The starting design is a 94-residue minibinder against an Immunity protein 63 domain-containing protein from Streptomyces. All structures and binding outcomes here are computed, not measured.

Target sequence: MNRRRRSPSDLGLELWDLVLDSSETGMPKETALDHMTDNQFQIAKVWDKDEMCPREQKCFLYVYGHYWISDDPRMSVLALNREIELLYRRAARLHRSAIAPLTETGHETPQLRVAHTALAGMIEAAAPLRRAGFSSEVAARDGAEAG

Starting design: SEEEKEKKKLAKQIEATAKQVIQVLKEILEILPPDDKNPKLVEEVLDAILKAQLKVYAAFNKPQSVEKLKSDLETLKEMLEDAKKLKKEVEAEQ

Folding the sequences together gives this model.
Amino acid sequence: MNRRRRSPSDLGLELWDLVLDSSETGMPKETALDHMTDNQFQIAKVWDKDEMCPREQKCFLYVYGHYWISDDPRMSVLALNREIELLYRRAARLHRSAIAPLTETGHETPQLRVAHTALAGMIEAAAPLRRAGFSSEVAARDGAEAG
Amino acid sequence: SEEEKEKKKLAKQIEATAKQVIQVLKEILEILPPDDKNPKLVEEVLDAILKAQLKVYAAFNKPQSVEKLKSDLETLKEMLEDAKKLKKEVEAEQ
């Protein structure tokens, strides 16, 4: 068997099916590693995101330690809420450590001003997303509203 | 059916309990500064929020047995108590 020299598409199609087979709970990484090496898994993920997601019109997501294939926007929001909070916190650290000391002492340059504006914009954009992403309503479907 | 009524009742209880869990965990995030010295704790809090949200999602959008729904509700109740305890610990350290 060609365990070591499988094409990206061969690996990606297998991974796609493995994730679909675990659609009730999401697929833990361990399930993929029963079938391929860690390096092959990374290759398969890239291929699925690049080729299968647009082909099938579904998202390839990582939510609470498991992989999912879904076209439900609520699943995408769940996957994003963790990452948006971490990006917000990283942006705040960069502002505090690399920008604020200079702007507070009048040492702002044109290039620093551009970076400051971009970072402030990212911080401001995150506030509504952080609120929306941390709501139980994002995850739920009210039975009355669903009908 | 009586089973479907029970499942809907449990799903609503899961949502209500998860709302409480998420609220306490959000309060912890508000206490933790963005440049906190323990980024692993921030990630653990975020993962707990996701765990609660995923249980709500499953309860409303996936086939679930009554037994699984009851188990998830009990897990959420435990998570709520754990979150309150963690909040106290975080507050004491600030």

The binder's second helix lies across the target's Tyr64, Met75, Leu78 and Arg82. Its first helix meets the target around Phe134 and Ser136, and the connecting loop reaches the target's Arg89, Arg93 and Arg96. Each variant edits the reference, the best binder so far, and is compared with it.

## Lys26Trp, Leu32Glu and Gln53Ile

Q: What do Lys26Trp, Leu32Glu and Gln53Ile together do to binding?

A: Predicted binding becomes far weaker, and the edits are dropped. In the reference, Lys26 rests on target Phe134, Leu32's backbone hydrogen-bonds to target Arg89, and Gln53 to the target backbone at Gly133 and Ser135. Isoleucine cannot make glutamine's bonds, but the variant cannot be placed reliably, so the cause stays open.

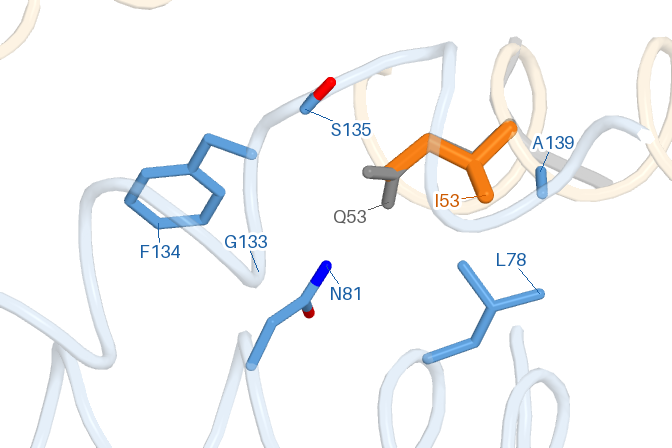
Gln53Ile laid onto the reference pose near target Leu78, Gly133 and Ser135, with the old side chain gray, the new one orange and target residues blue. Each close-up shows one of several predicted models, with close polar atoms joined by dashes; the text counts only contacts that most of the models share.

## Leu50Gln

Q: Is binding preserved in the Leu50Gln variant?

A: Preserved and greatly improved, by prediction, so this becomes the reference. Leucine sits against target Leu78 and Arg82. Glutamine touches target Val63, Tyr64 and Arg82 and hydrogen-bonds to the backbone of Tyr64 and Leu78. Its amide probably satisfies polar groups that leucine can only cover.

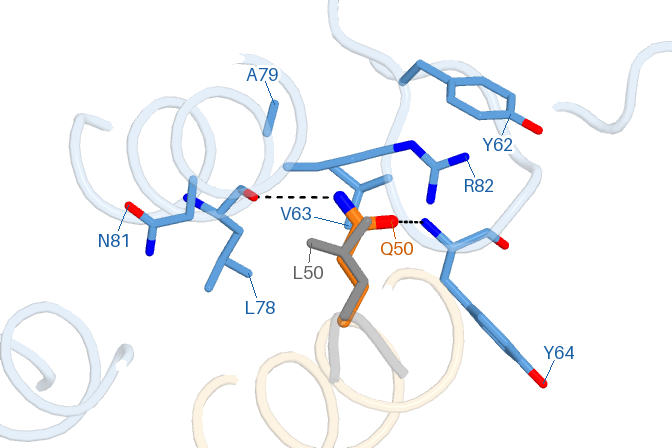
Leu50Gln among target Val63, Tyr64, Leu78 and Arg82.

## Leu46Glu

Q: How does predicted affinity change with Leu46Glu?

A: Predicted affinity falls, so leucine stays. Leu46 nestles against target Arg82, Glu85 and Leu86. Glutamate loses Leu86 and brings its negative charge close to Glu85, likely adding repulsion to poorer packing.

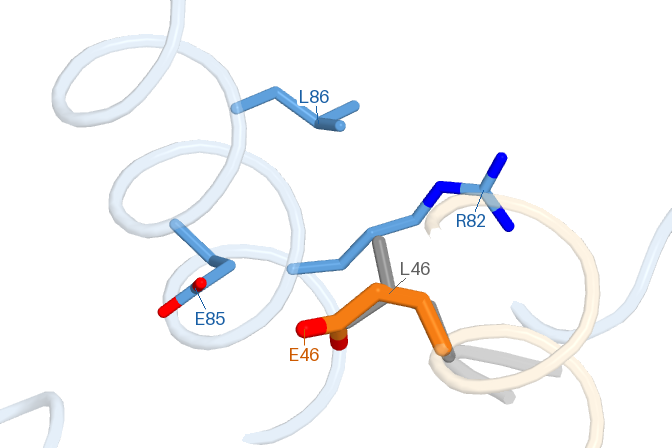
Leu46Glu beside target Arg82, Glu85 and Leu86.

## Pro34Glu, Lys51Asp and Asn61Glu

Q: Is binding increased, decreased or unchanged by Pro34Glu, Lys51Asp and Asn61Glu?

A: Decreased, in the model, and the reference stands. Glu34 trades proline's contact with target Arg89 for a hydrogen bond to target Tyr88. Asp51 adds one to target Tyr64, and Glu61 turns a hydrogen bond with target Arg74 into a salt bridge. Binder Leu32 and Leu54 lose contacts, but the picture does not clearly explain the decline.

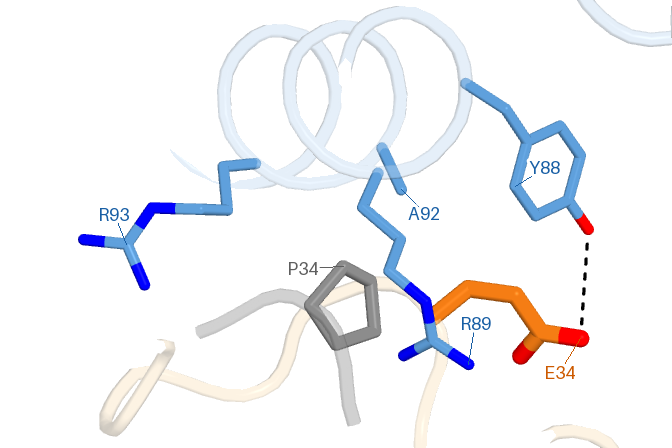
Pro34Glu near target Tyr88, Arg89 and Ala92.

## Glu15Gln

Q: Would the binder bind better or worse after Glu15Gln?

A: Neither; predicted binding is similar, and Glu15 stays. Glutamate has no lasting target contact here, and glutamine only grazes the target around Ser136 and Ala140, so there seems little to gain or lose.

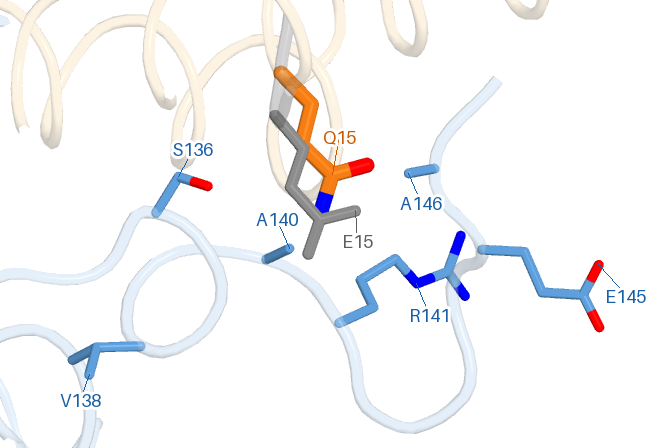
Glu15Gln near target Ser136, Ala140, Glu145 and Ala146.

## Leu54Val

Q: What would you expect from Leu54Val?

A: Expect roughly unchanged binding; the edit is not kept. Leucine reaches target Val63, Tyr64, Trp68, Met75 and Leu78. The shorter valine retains only the aromatic Tyr64 and Trp68, which may be enough, while binder Gln53 and Val56 pick up contacts nearby.

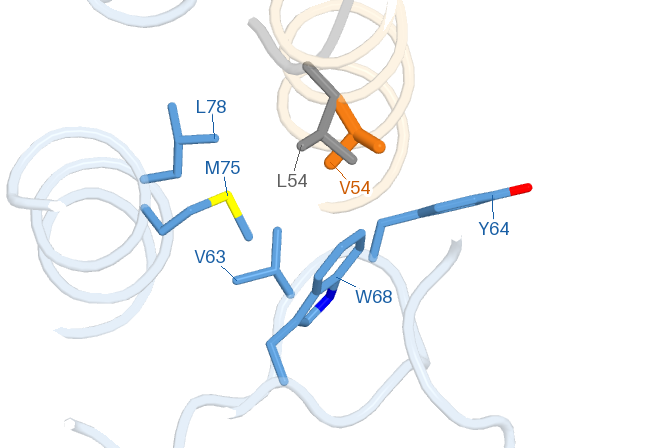
Leu54Val among target Val63, Tyr64, Trp68, Met75 and Leu78.

## Asp47Leu, Leu54Ile and Tyr57Lys

Q: What consequence do Asp47Leu, Leu54Ile and Tyr57Lys have for binding?

A: Computed binding becomes much weaker, and the reference holds. No dependable bound arrangement emerges, so any explanation is tentative. Leucine cannot keep Asp47's salt bridge to target Arg82. Tyr57 hydrogen-bonds to target Asp72 and lies against target Arg74 and Met75, where lysine might be repelled by the arginine. Leu54Ile looks milder, but its share is unknown.

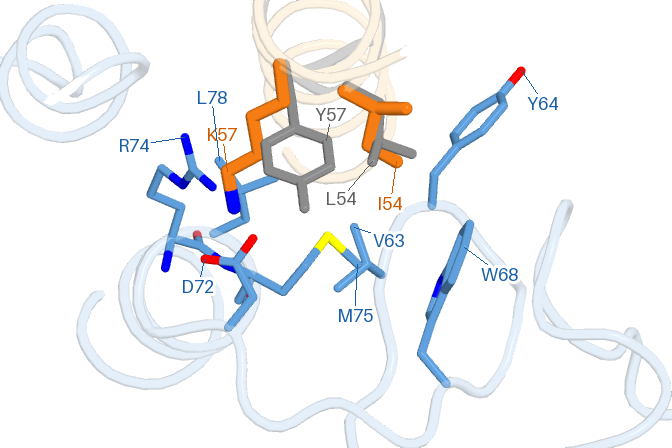
Leu54Ile and Tyr57Lys laid onto the reference pose near target Trp68, Asp72, Arg74 and Met75.

## Lys19Glu

Q: Does the Lys19Glu variant preserve binding?

A: Yes, and predicted binding improves, making this the reference. Lys19 pairs with target Glu137 in the starting design but has no stable partner once Gln50 is present. Glutamate leans on target Ser135 and hydrogen-bonds to both the backbone and side chain of target Ser136. Binder Glu15 and Ile22 also gain contacts there, suggesting a better-seated first helix.

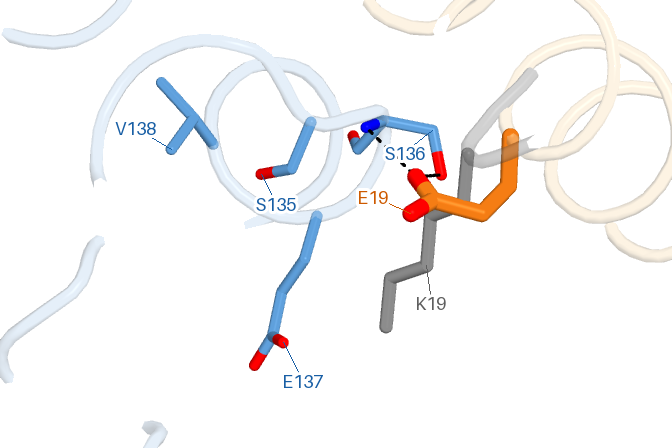
Lys19Glu beside target Ser135, Ser136 and Glu137.

## Glu19Leu

Q: What happens to predicted affinity with Glu19Leu?

A: Predicted affinity drops, so glutamate is retained. Leucine gives up the hydrogen bonds to target Ser136 and merely brushes target Phe134. Like lysine, it has no side-chain hydrogen-bond acceptor, which appears to be what this spot rewards.

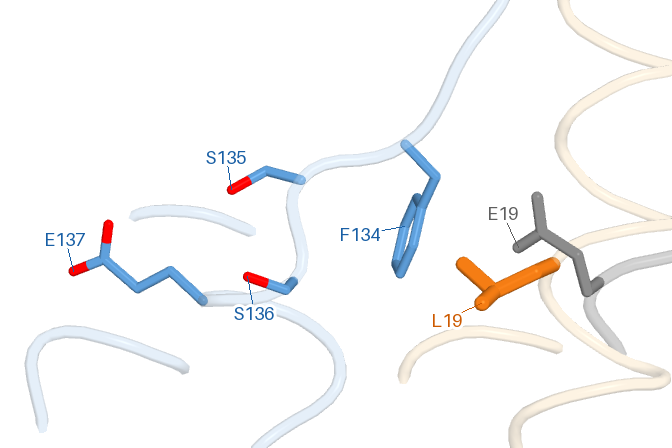
Glu19Leu near target Phe134, Ser135 and Ser136.

## Leu46Asp

Q: Does Leu46Asp leave binding increased, decreased or unchanged?

A: Sharply decreased, by prediction, and the edit is discarded. Leucine contacts target Arg82, Glu85, Leu86 and Phe134, while aspartate reaches only Arg82. Binder Glu19 also loses its bonds to target Ser136. As with glutamate, an acid seems a poor substitute for hydrophobic bulk here.

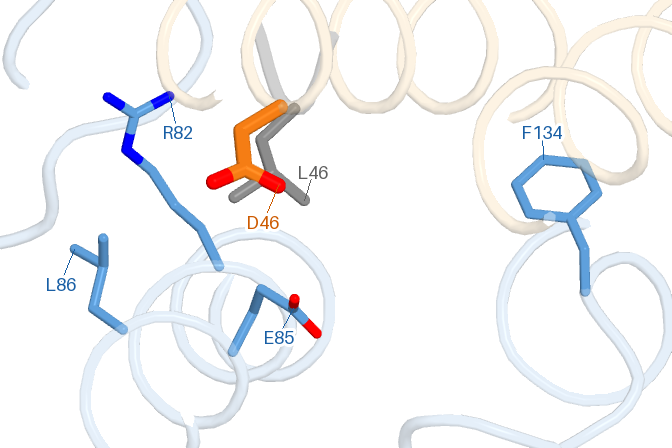
Leu46Asp with target Arg82, Glu85, Leu86 and Phe134.

## Leu46Val, Lys51Phe and Leu54Tyr

Q: Would binding be better or worse after Leu46Val, Lys51Phe and Leu54Tyr?

A: Worse, as modelled, so none carries forward. Val46 falls short of target Leu86 and Phe134. Phe51 touches target Tyr64 as lysine does, and Tyr54 keeps leucine's partners except target Val63. Lost packing at position 46 is a plausible cause, though this variant cannot isolate it.

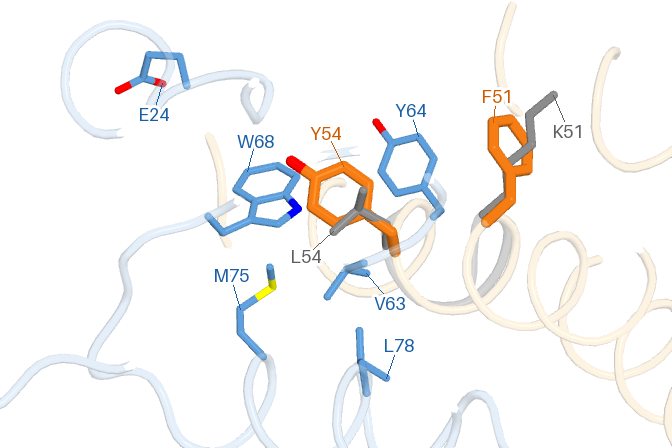
Leu54Tyr and Lys51Phe near target Tyr64, Trp68 and Met75.

## Ile22Leu, Leu46Pro and Ile49Ala

Q: What would you expect if Ile22Leu, Leu46Pro and Ile49Ala were applied together?

A: Expect much weaker binding; the reference is unchanged. Leu22 keeps isoleucine's partners and Ala49 still touches target Phe134, but Pro46 loses target Leu86 and Phe134 and only skims Arg82 and Glu85. Proline may also distort the second helix, although the edits' effects cannot be separated.

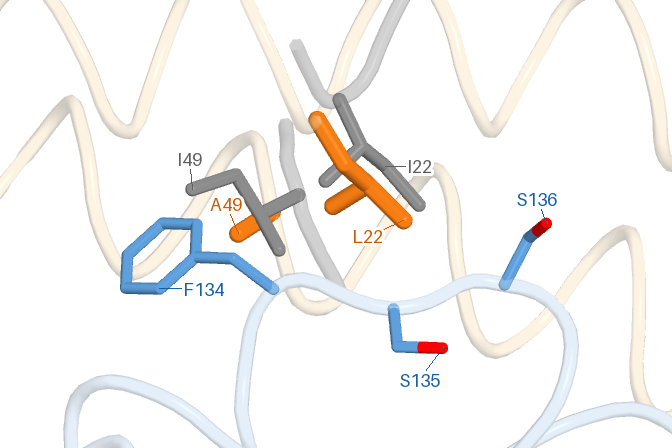
Ile22Leu and Ile49Ala by target Phe134, Ser135 and Ser136.

## Ile49Gln

Q: How does Ile49Gln affect binding?

A: Predicted binding becomes weaker, so isoleucine stays. It presses against the ring of target Phe134, which glutamine hardly contacts, and binder Glu19 and Ile22 slip off target Ser135. The ring probably prefers a nonpolar neighbor.

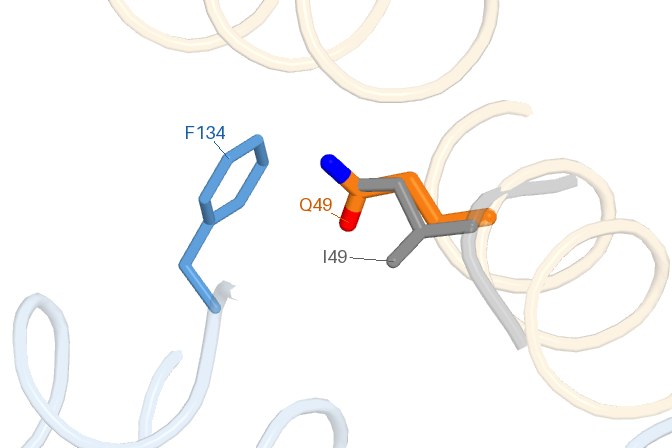
Ile49Gln beside target Phe134.

## Asp36Glu, Lys51Arg and Lys62Arg

Q: Is binding preserved with Asp36Glu, Lys51Arg and Lys62Arg?

A: Preserved and improved in the prediction, and this becomes the reference. Asp36 has no consistent contact, whereas Glu36's backbone hydrogen-bonds to target Arg93. Arg51 adds a hydrogen bond to lysine's packing against target Tyr64. Arg62 replaces a bond to the backbone of target Glu24 with a salt bridge to its side chain. Each edit keeps its charge and extends its reach, which may help, but the credit belongs to the set.

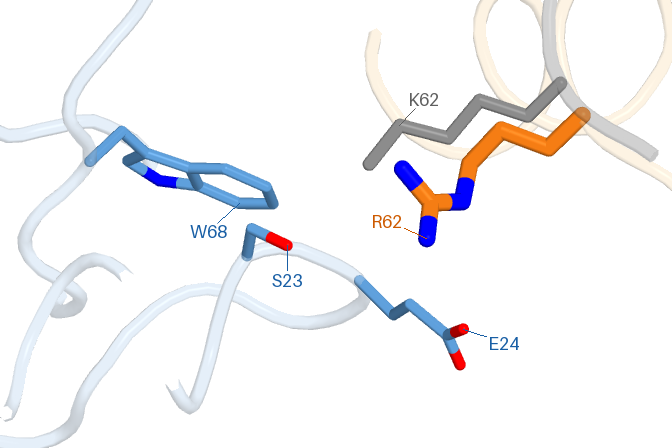
Lys62Arg near target Ser23, Glu24 and Trp68.

## Pro34Asn

Q: How does predicted affinity respond to Pro34Asn?

A: Predicted affinity holds steady, and proline is kept. Both residues rest on target Tyr88. Asparagine adds a hydrogen bond to target Arg130, perhaps offset as binder Lys37 loses its backbone bond to target Arg93 and binder Arg62 loses its salt bridge.

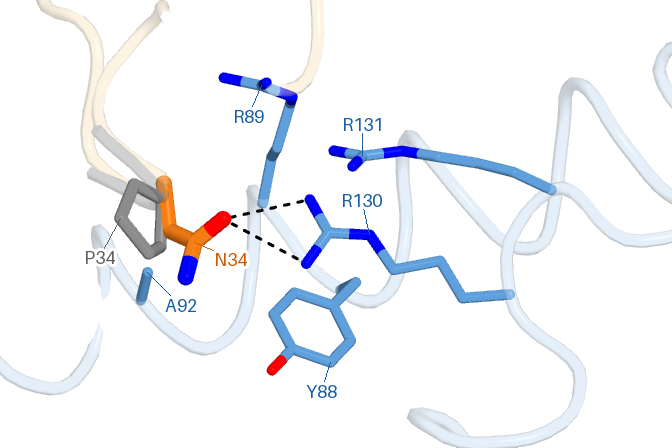
Pro34Asn near target Tyr88, Arg89 and Arg130.

## What the target wants

The best design carries Lys19Glu, Asp36Glu, Leu50Gln, Lys51Arg and Lys62Arg, and is predicted to bind far better than the start.

Final design: SEEEKEKKKLAKQIEATAEQVIQVLKEILEILPPDEKNPKLVEEVLDAIQRAQLKVYAAFNRPQSVEKLKSDLETLKEMLEDAKKLKKEVEAEQ

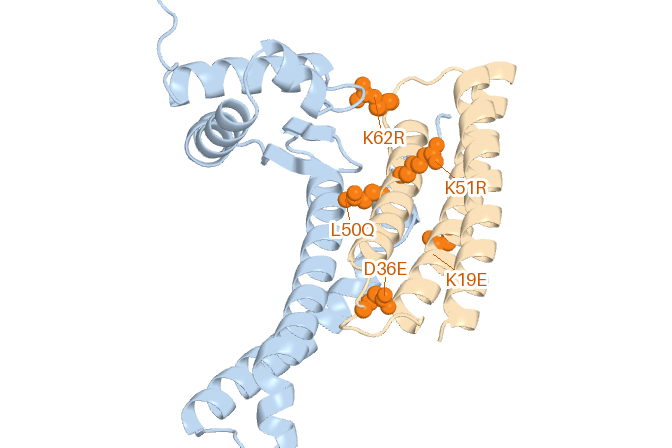
The final complex, with the target pale blue, the binder pale orange and side chains that differ from the start as orange spheres.

The predictions favor polar side chains where the target offers its backbone: above all glutamine at binder position 50, facing target Tyr64 and Leu78, and also glutamate at 19, facing target Ser136. Around target Phe134 they favor hydrophobic packing, from leucine at binder position 46 and isoleucine at 49. Binder Glu36, Arg51 and Arg62 are favored as a group.

Binder Asp47, Gln53 and Tyr57 make polar contacts that look worth keeping, though each changes only alongside other edits. There is room for glutamine at binder position 15, asparagine at 34 and valine at 54. The predictions argue against acids at 46, glutamine at 49, and lysine or leucine at 19, and, less directly, against valine or proline at 46.